# Mutations in a nanobody against a mycobacterial TetR-type protein

The target was an HTH TetR-type domain-containing protein from Mycobacteriaceae.

Target sequence: MNSSDPASSDRSVGMRERKMTQSRLAIRREAFRLFEQQGYADTTVEQIAAAAEVSPRTLYRYFGGKEGLLMSDDQIAPIVEAFVNAPRDLGYVQAYRHAVTSVFGSLNPEQREDAITGQRILYTVPEARGLVYSAYLRLADLVTEALLQRPDGPADEQERQVMASAIVGVLMVTSHGVPLPQAALEQALSVLDDKLS

Starting nanobody, numbered sequentially like the target: EVQLVESGGGVVQPGRSLRLSCAASGFTISDFFMHWVRQAPGKGLEWIGWINLFGETNYNPSLKSLVTISRDDSTNTLYLQMNSLRAEDTAIYYCARAVLIFLLSLIDYWGKGTLVTVSS

Predicted structure:
Amino acid sequence: MNSSDPASSDRSVGMRERKMTQSRLAIRREAFRLFEQQGYADTTVEQIAAAAEVSPRTLYRYFGGKEGLLMSDDQIAPIVEAFVNAPRDLGYVQAYRHAVTSVFGSLNPEQREDAITGQRILYTVPEARGLVYSAYLRLADLVTEALLQRPDGPADEQERQVMASAIVGVLMVTSHGVPLPQAALEQALSVLDDKLS
Amino acid sequence: EVQLVESGGGVVQPGRSLRLSCAASGFTISDFFMHWVRQAPGKGLEWIGWINLFGETNYNPSLKSLVTISRDDSTNTLYLQMNSLRAEDTAIYYCARAVLIFLLSLIDYWGKGTLVTVSS
Repeated sequence: MNSSDPASSDRSVGMRERKMTQSRLAIRREAFRLFEQQGYADTTVEQIAAAAEVSPRTLYRYFGGKEGLLMSDDQIAPIVEAFVNAPRDLGYVQAYRHAVTSVFGSLNPEQREDAITGQRILYTVPEARGLVYSAYLRLADLVTEALLQRPDGPADEQERQVMASAIVGVLMVTSHGVPLPQAALEQALSVLDDKLS
Repeated sequence: EVQLVESGGGVVQPGRSLRLSCAASGFTISDFFMHWVRQAPGKGLEWIGWINLFGETNYNPSLKSLVTISRDDSTNTLYLQMNSLRAEDTAIYYCARAVLIFLLSLIDYWGKGTLVTVSS
């Protein structure tokens, strides 16, 4: 008798993860609609929960509040995972760009629209601009942890923190919408390598 | 449907100025980072600069003194002003829309391009 249920067990886990992803997308979709219609400050968690047909408790569990709807660990975690697994012949900033490009390219249309809309709101809503700076700090923490998981990462915690901060500093320049030409990005990274070695 | 249509290219003499336009439809131009990029014959793409959601601009350092990017939100149109044109400025000029994804700017739509030829 063929009990081939490693595949069945894997499908069950995949179904639960897909359901959670779909539930989070639905909540974020309603939140973004309300943010655009009535403004971020004037939209409450209760209004979002009602529109998404979930309890406010469920929304807090998924996102931690209104701010988490714009920038949450479940949005960032796939990026960090892809960064850990990025080709080793790439420099760290190039590995991060690779990770973002790979994850964004793997998104289905609903996920893609969600990511685009969420980031646009994050940068255009005045009340949310402070969250952009918090996102940089969170990214630095996550890159510090990710560098420990890469086989080529520094063993010393302080070195990882400094390197992660340098990477985020370069990204801050590029995240103001500068898709730096590849050569210019490599020059900027070479300056960091020279000055920090 | 997102569309970007460049215009204003053509033949121009060295030392002259030229303004290119990019008419955008299907989206609000001030909601996105907008870019100008060019490709000279036989060469790769060269980034010229961008204008962001707040009207701030940034330029390729090698071109900064020669170009100005602006936009008109009421007509949903992006502009590239080029001054003191030289033969090496001969290229196809593209406008492009970028989205901000996970703290990176990624181009998701390109225009068809407009040819600028700088020659005597």

Every structure and outcome here was computed from predictions of the binding interface, and none was measured.

1. The first candidate changed Phe54 to Gly in the binder's CDR2, removing a ring that had rested against target Arg129. By the model, it was about as likely to bind as the starting design, which remained the template, the best design so far and the base for the next mutation. Gly54 only grazed target Tyr123, but new contacts elsewhere, including a hydrogen bond from the binder's Leu100 backbone to target Gln119, may have made up for the ring.

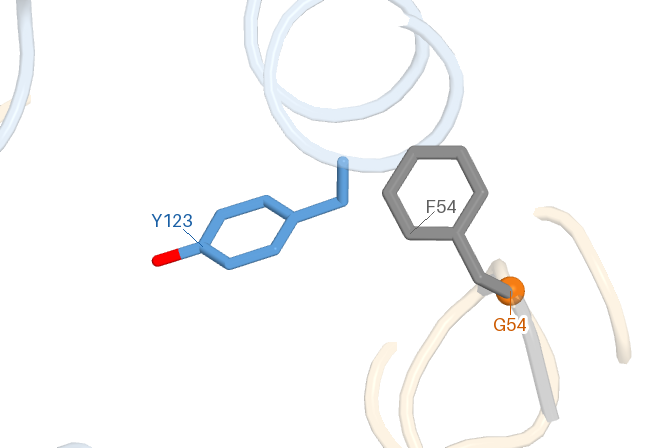
Phe54 to Gly near target Tyr123, with the old binder laid onto the new pose, the old side chain gray, the new residue orange and the target blue. The close-ups each come from a single predicted structure, whose polar contacts are dashed; the text goes by what most predictions agree on, which may be fewer bonds.

2. Next came Ser105 to Leu in CDR3, where the serine had touched target Gly177. The predicted chance of binding hardly moved, and the template stayed. Leucine met target Ser175, the pose shifted, and the binder gained contacts with target Gln119 and Tyr123 while losing ones with Tyr96 and Arg97. Those changes may have roughly cancelled.

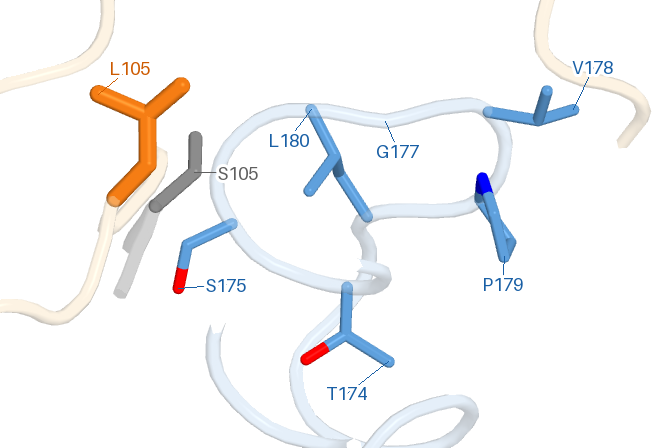
Ser105 to Leu, beside the target stretch from Thr174 to Leu180.

3. Also in CDR3, Leu100 to Gln replaced a hydrophobic side chain lying against target Tyr123. This candidate was no more or less likely to bind in the model and was set aside. Glutamine still met Tyr123, touched target Gln119 and hydrogen-bonded to it through its own backbone, suggesting that this position tolerated polarity.

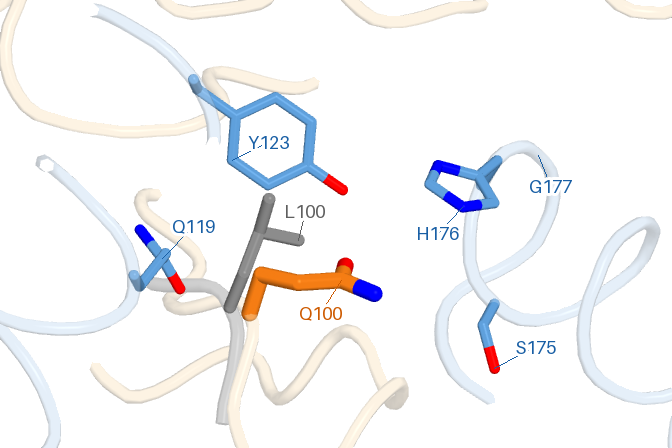
Leu100 to Gln, with target Gln119, Tyr123 and His176.

4. Ser105 to His put a polar ring where the binder's serine had met target Gly177. Binding was predicted to be about equally likely, so the serine stayed. Histidine lay against target Ser175 and hydrogen-bonded to its backbone. Such a bond replaces bonds to water, which may be why it brought no clear benefit.

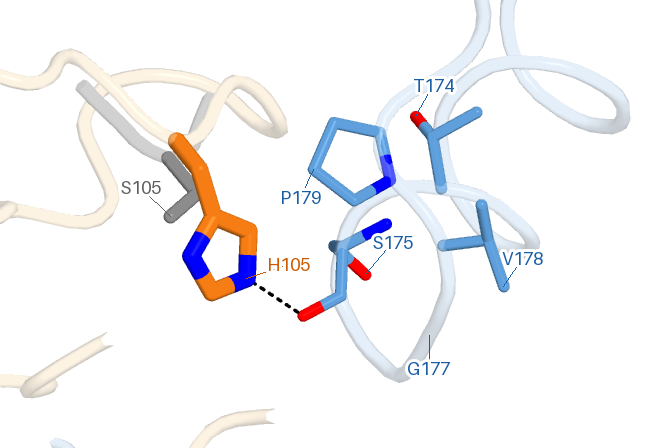
Ser105 to His, with target Ser175, Gly177 and Pro179.

5. Ile101 to Phe changed a CDR3 residue that sat among target Val100, Phe104 and Ala115. By the model, this candidate was far more likely to bind, and it became the template. The ring kept those neighbours and also reached target Gln75, Val103 and Leu107, while the binder's Leu100 backbone gained a hydrogen bond to target Gln119. Phenylalanine probably filled a largely hydrophobic pocket that isoleucine had left partly empty.

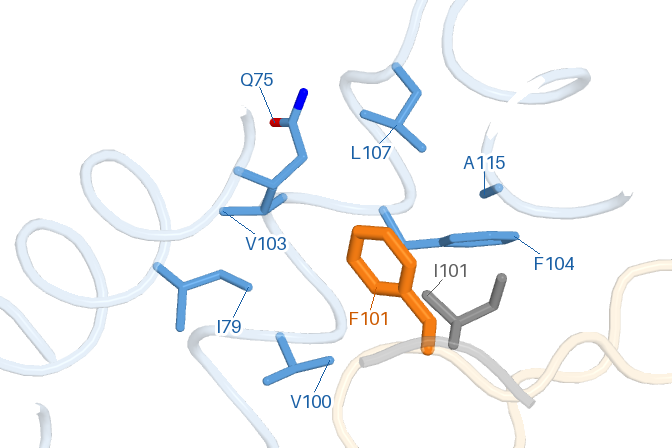
Ile101 to Phe, among target Gln75, Val100, Val103, Phe104, Leu107 and Ala115.

6. Further along CDR3, Leu106 to Ile altered the branching of a side chain touching target Phe104. The model made this candidate more likely to bind, and the mutation was carried forward. Isoleucine kept Phe104 and added target Thr101, and a hydrogen bond appeared between the backbones of binder Leu103 and target Gly177. Since leucine and isoleucine are alike in size and chemistry, the gain probably came from shape and the way the loop settled.

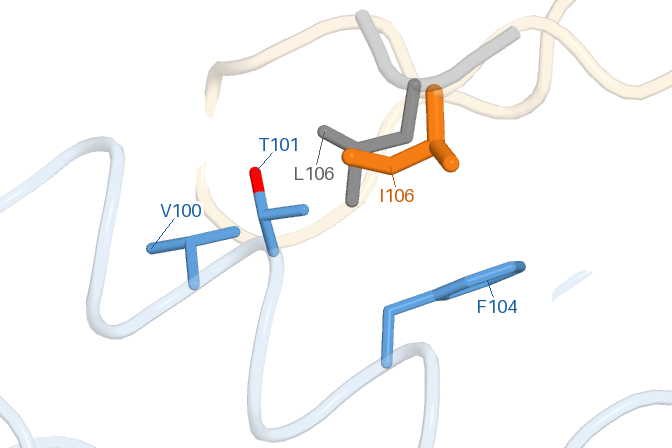
Leu106 to Ile, with target Val100, Thr101 and Phe104.

7. Back in CDR2, Phe54 to Leu replaced a ring that now touched both Tyr123 and Arg129 of the target. Binding became more likely in the prediction, and Leu54 joined the template. Leucine kept only the Tyr123 contact, so the contacts alone did not explain the gain. Given that glycine had made no difference on the earlier template, a medium-sized hydrophobic group may have suited this spot better than either extreme.

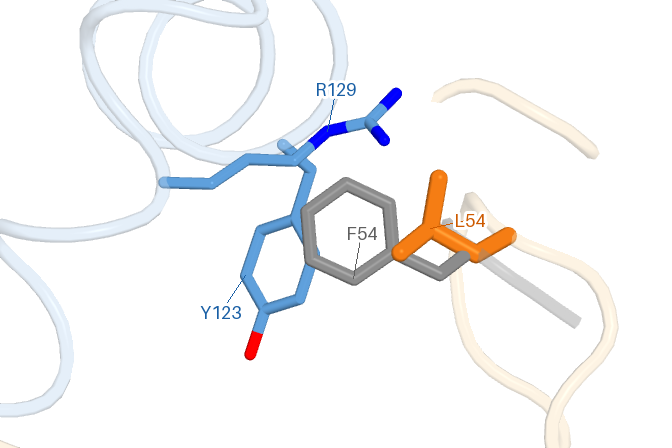
Phe54 to Leu, with target Tyr123 and Arg129.

8. Ser105 to Gln lengthened a binder residue that by now touched target Gly177 and Pro179 and hydrogen-bonded to the Gly177 backbone. The candidate was about as likely to bind by the model, and the template stood. Glutamine bonded to the backbone of target Ser175 instead, while binder Trp50 picked up a bond to Gly177 and binder Trp47 lost target Leu180 and Gln182. It looked like an even trade.

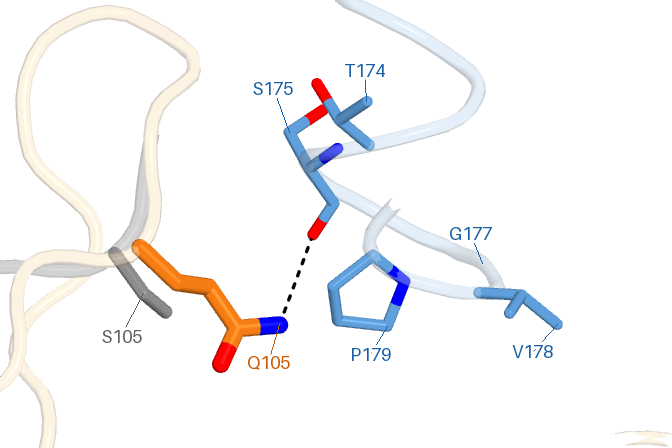
Ser105 to Gln, with target Ser175, Gly177 and Pro179.

9. In CDR1, Phe33 to Lys put a positive charge in place of a ring resting on target Tyr123. This left the nanobody less likely to bind in the model, so Phe33 was retained. Lysine hydrogen-bonded to the backbone of target His176 but gave up Tyr123, and binder Asp31 lost target Arg120. The new bond probably could not repay the lost aromatic contact and the cost of drawing a charge out of water.

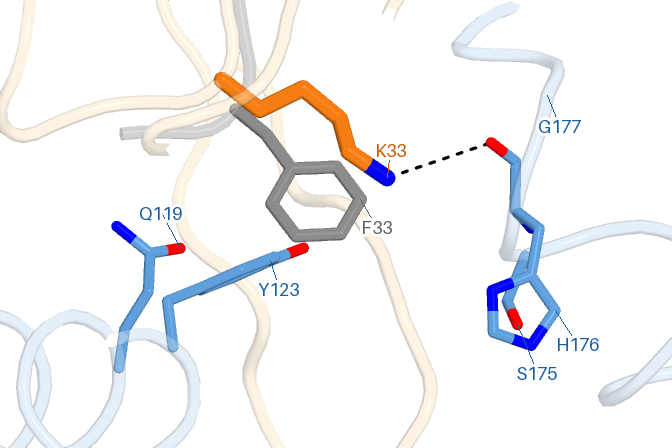
Phe33 to Lys, with target Gln119, Tyr123 and His176.

10. Ser105 to Leu came up again, this time removing the serine's hydrogen bond to target Gly177 and its contact with target Pro179. The computed likelihood of binding was essentially unchanged, and the template was kept. Leucine merely brushed target Ser175, and binder Trp50 let go of target His176. Neither serine's bond nor that tryptophan contact seemed essential.

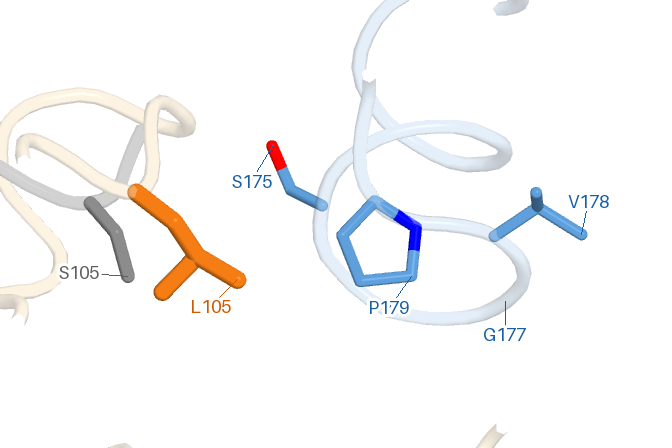
Ser105 to Leu, with target Ser175, Gly177, Val178 and Pro179.

11. Val99 to Gln changed a CDR3 residue nestled against target Phe104, Ala115 and Ile116. The candidate was less likely to bind, by the model, and was dropped. Glutamine kept those neighbours and even hydrogen-bonded to the Ala115 backbone, though binder Asp31 again lost target Arg120. Placing an amide on so hydrophobic a patch probably cost more than the bond returned.

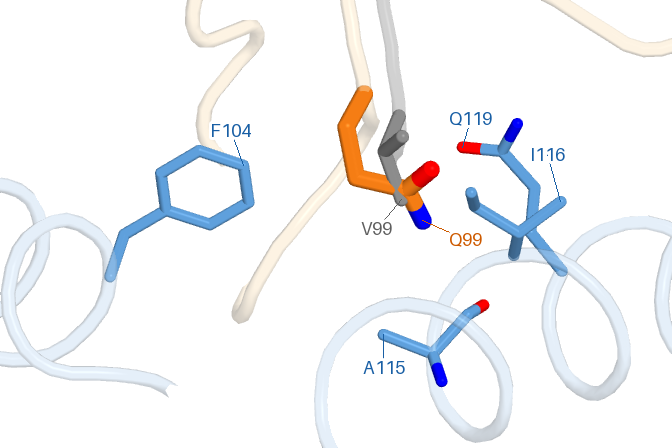
Val99 to Gln, with target Phe104, Ala115 and Ile116.

12. Near the end of CDR3, Asp108 to Trp replaced a small acidic residue that had only skimmed target Arg112. The model found binding far less likely, and the template kept its aspartate. Tryptophan lay against target Phe104 and Arg112, but binder Asp31, Trp47 and Val99 lost target Arg120, Gln182 and Ala115, respectively. The bulky ring may have disturbed the fit, and removing a negative charge near an arginine may have added to the cost.

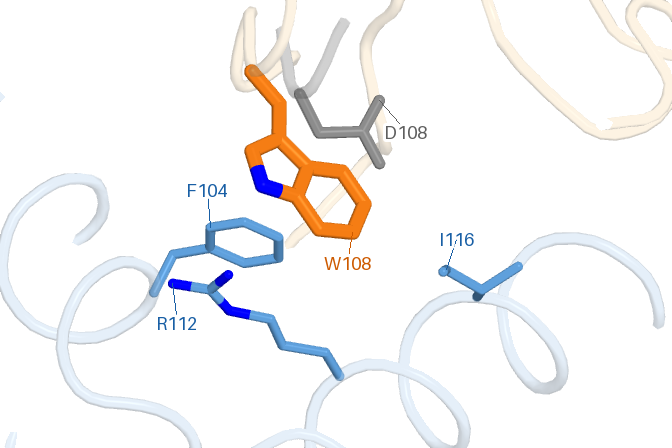
Asp108 to Trp, with target Phe104, Arg112 and Ile116.

13. Asp31 to Glu extended a CDR1 residue that touched target Arg120 and used its backbone to hydrogen-bond to target Gln119. Predicted binding was about as likely as before, and the mutation was not adopted. Glutamate made the same contacts, presumably because the charge was preserved and the bond did not involve the side chain.

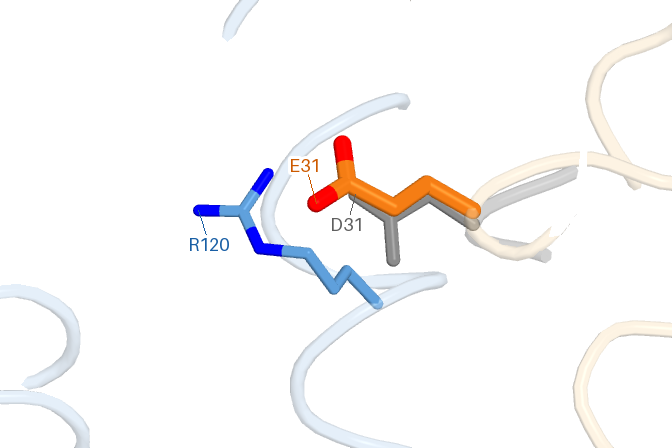
Asp31 to Glu, beside target Arg120.

14. Phe102 to Gln removed a CDR3 ring that met target Gln75, Ile76, Ile79 and Val100, at a position whose backbone bonded to target Tyr96. The model saw little difference in the chance of binding, and Phe102 stayed. Glutamine retained Ile79, Val100 and the backbone bond, which suggested that these mattered more than the ring's extra reach.

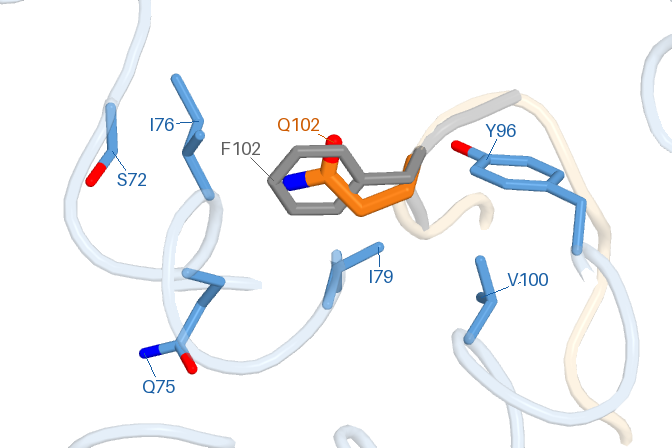
Phe102 to Gln, with target Gln75, Ile76, Ile79, Tyr96 and Val100.

15. Leu100 to Tyr enlarged a binder residue that lay against target Gln119 and Tyr123, with a backbone hydrogen bond to Gln119. This candidate was about as likely to bind as the template, by the model, and did not replace it. Tyrosine kept those contacts, reached target Leu122, His176 and Gly177, and hydrogen-bonded to His176. Losses at binder Trp47 and Val99 may have offset this, or, as glutamine had suggested, the choice of side chain here may have mattered little.

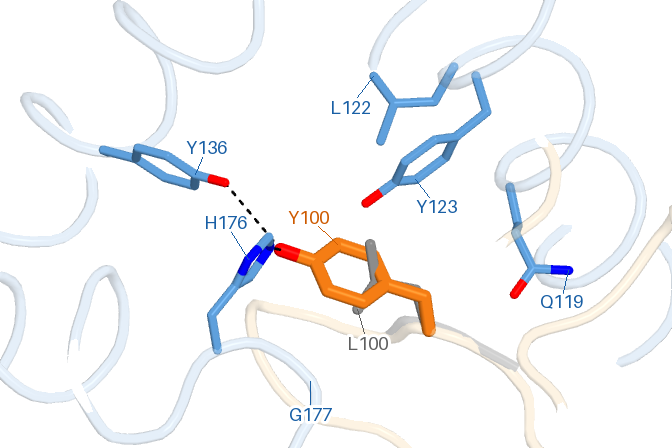
Leu100 to Tyr, with target Gln119, Leu122, Tyr123, His176 and Gly177.

16. Leu104 to Tyr changed a CDR3 residue seated against Tyr96, Arg97 and Val100 on a target helix. The prediction made it less likely to bind, so leucine remained. Tyrosine hydrogen-bonded to target Arg97 and the backbone of target Pro179 but left Tyr96 and Val100, and the backbone bond between binder Leu103 and target Gly177 disappeared. The longer, more polar side chain apparently did not fit leucine's hydrophobic seat.

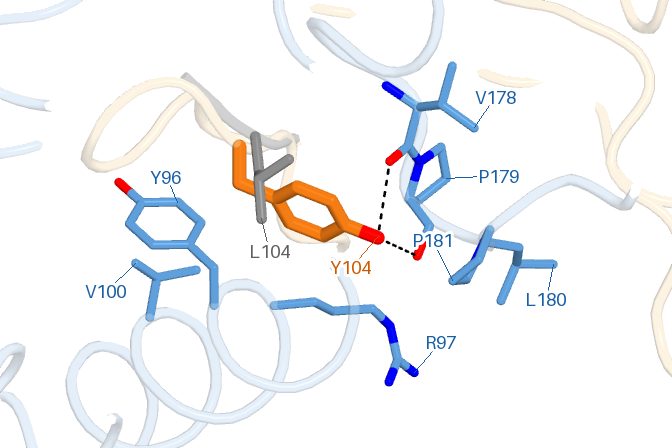
Leu104 to Tyr, with target Tyr96, Arg97, Val100 and Pro179.

17. Asn58 to Ser shortened a CDR2 residue that had only glancing contact with target His176. The modelled chance of binding held about steady, and the template was unchanged. Serine made no consistent contact with the target, and binder Leu53 lost target Arg120. Position 58 probably contributed little with either residue.

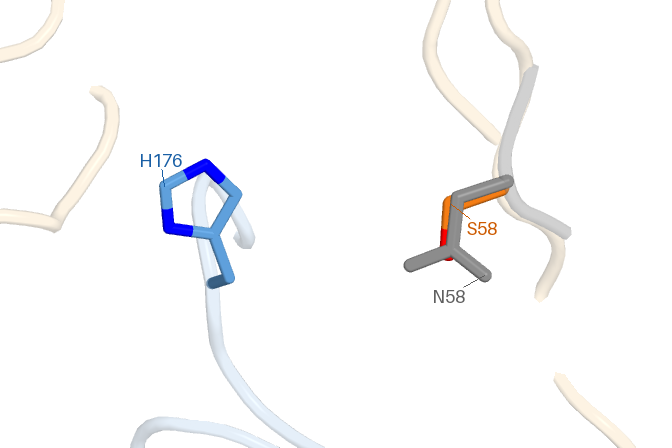
Asn58 to Ser, near target His176.

The best design overall was candidate 7, which carried Ile101 to Phe, Leu106 to Ile and Phe54 to Leu. By the model it was far more likely to bind than the starting nanobody, and its interface was predicted with confidence.

Final sequence: EVQLVESGGGVVQPGRSLRLSCAASGFTISDFFMHWVRQAPGKGLEWIGWINLLGETNYNPSLKSLVTISRDDSTNTLYLQMNSLRAEDTAIYYCARAVLFFLLSIIDYWGKGTLVTVSS

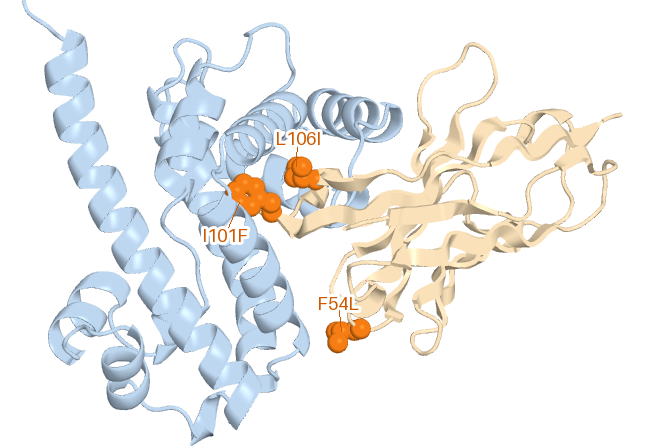
The whole final complex, with the target pale blue, the binder pale orange and the side chains of binder Leu54, Phe101 and Ile106 as orange spheres.

So what did this target want from a binder? Above all, the predictions favored a hydrophobic CDR3 fitted to the helical surface around target Val100, Phe104 and Ala115. On the binder, that meant an aromatic ring at 101, a small nonpolar residue at 99, leucine at 104 and the beta-branched isoleucine at 106. Around target Tyr123, they favored a ring at binder position 33 and leucine at 54. Hydrogen bonds from the binder's backbone to target Tyr96, Gln119 and Gly177 completed the fit, while binder positions 31, 58, 100, 102 and 105 tolerated the replacements tried.

The predictions argued against a charge in place of binder Phe33, longer polar side chains at 99 or 104, and a bulky ring in place of Asp108. Each of those mutations made a new hydrogen bond or contact, yet each left the nanobody less likely to bind in the model. Filling the existing hydrophobic surface with the best-matched shape appeared to count for more than adding new interactions.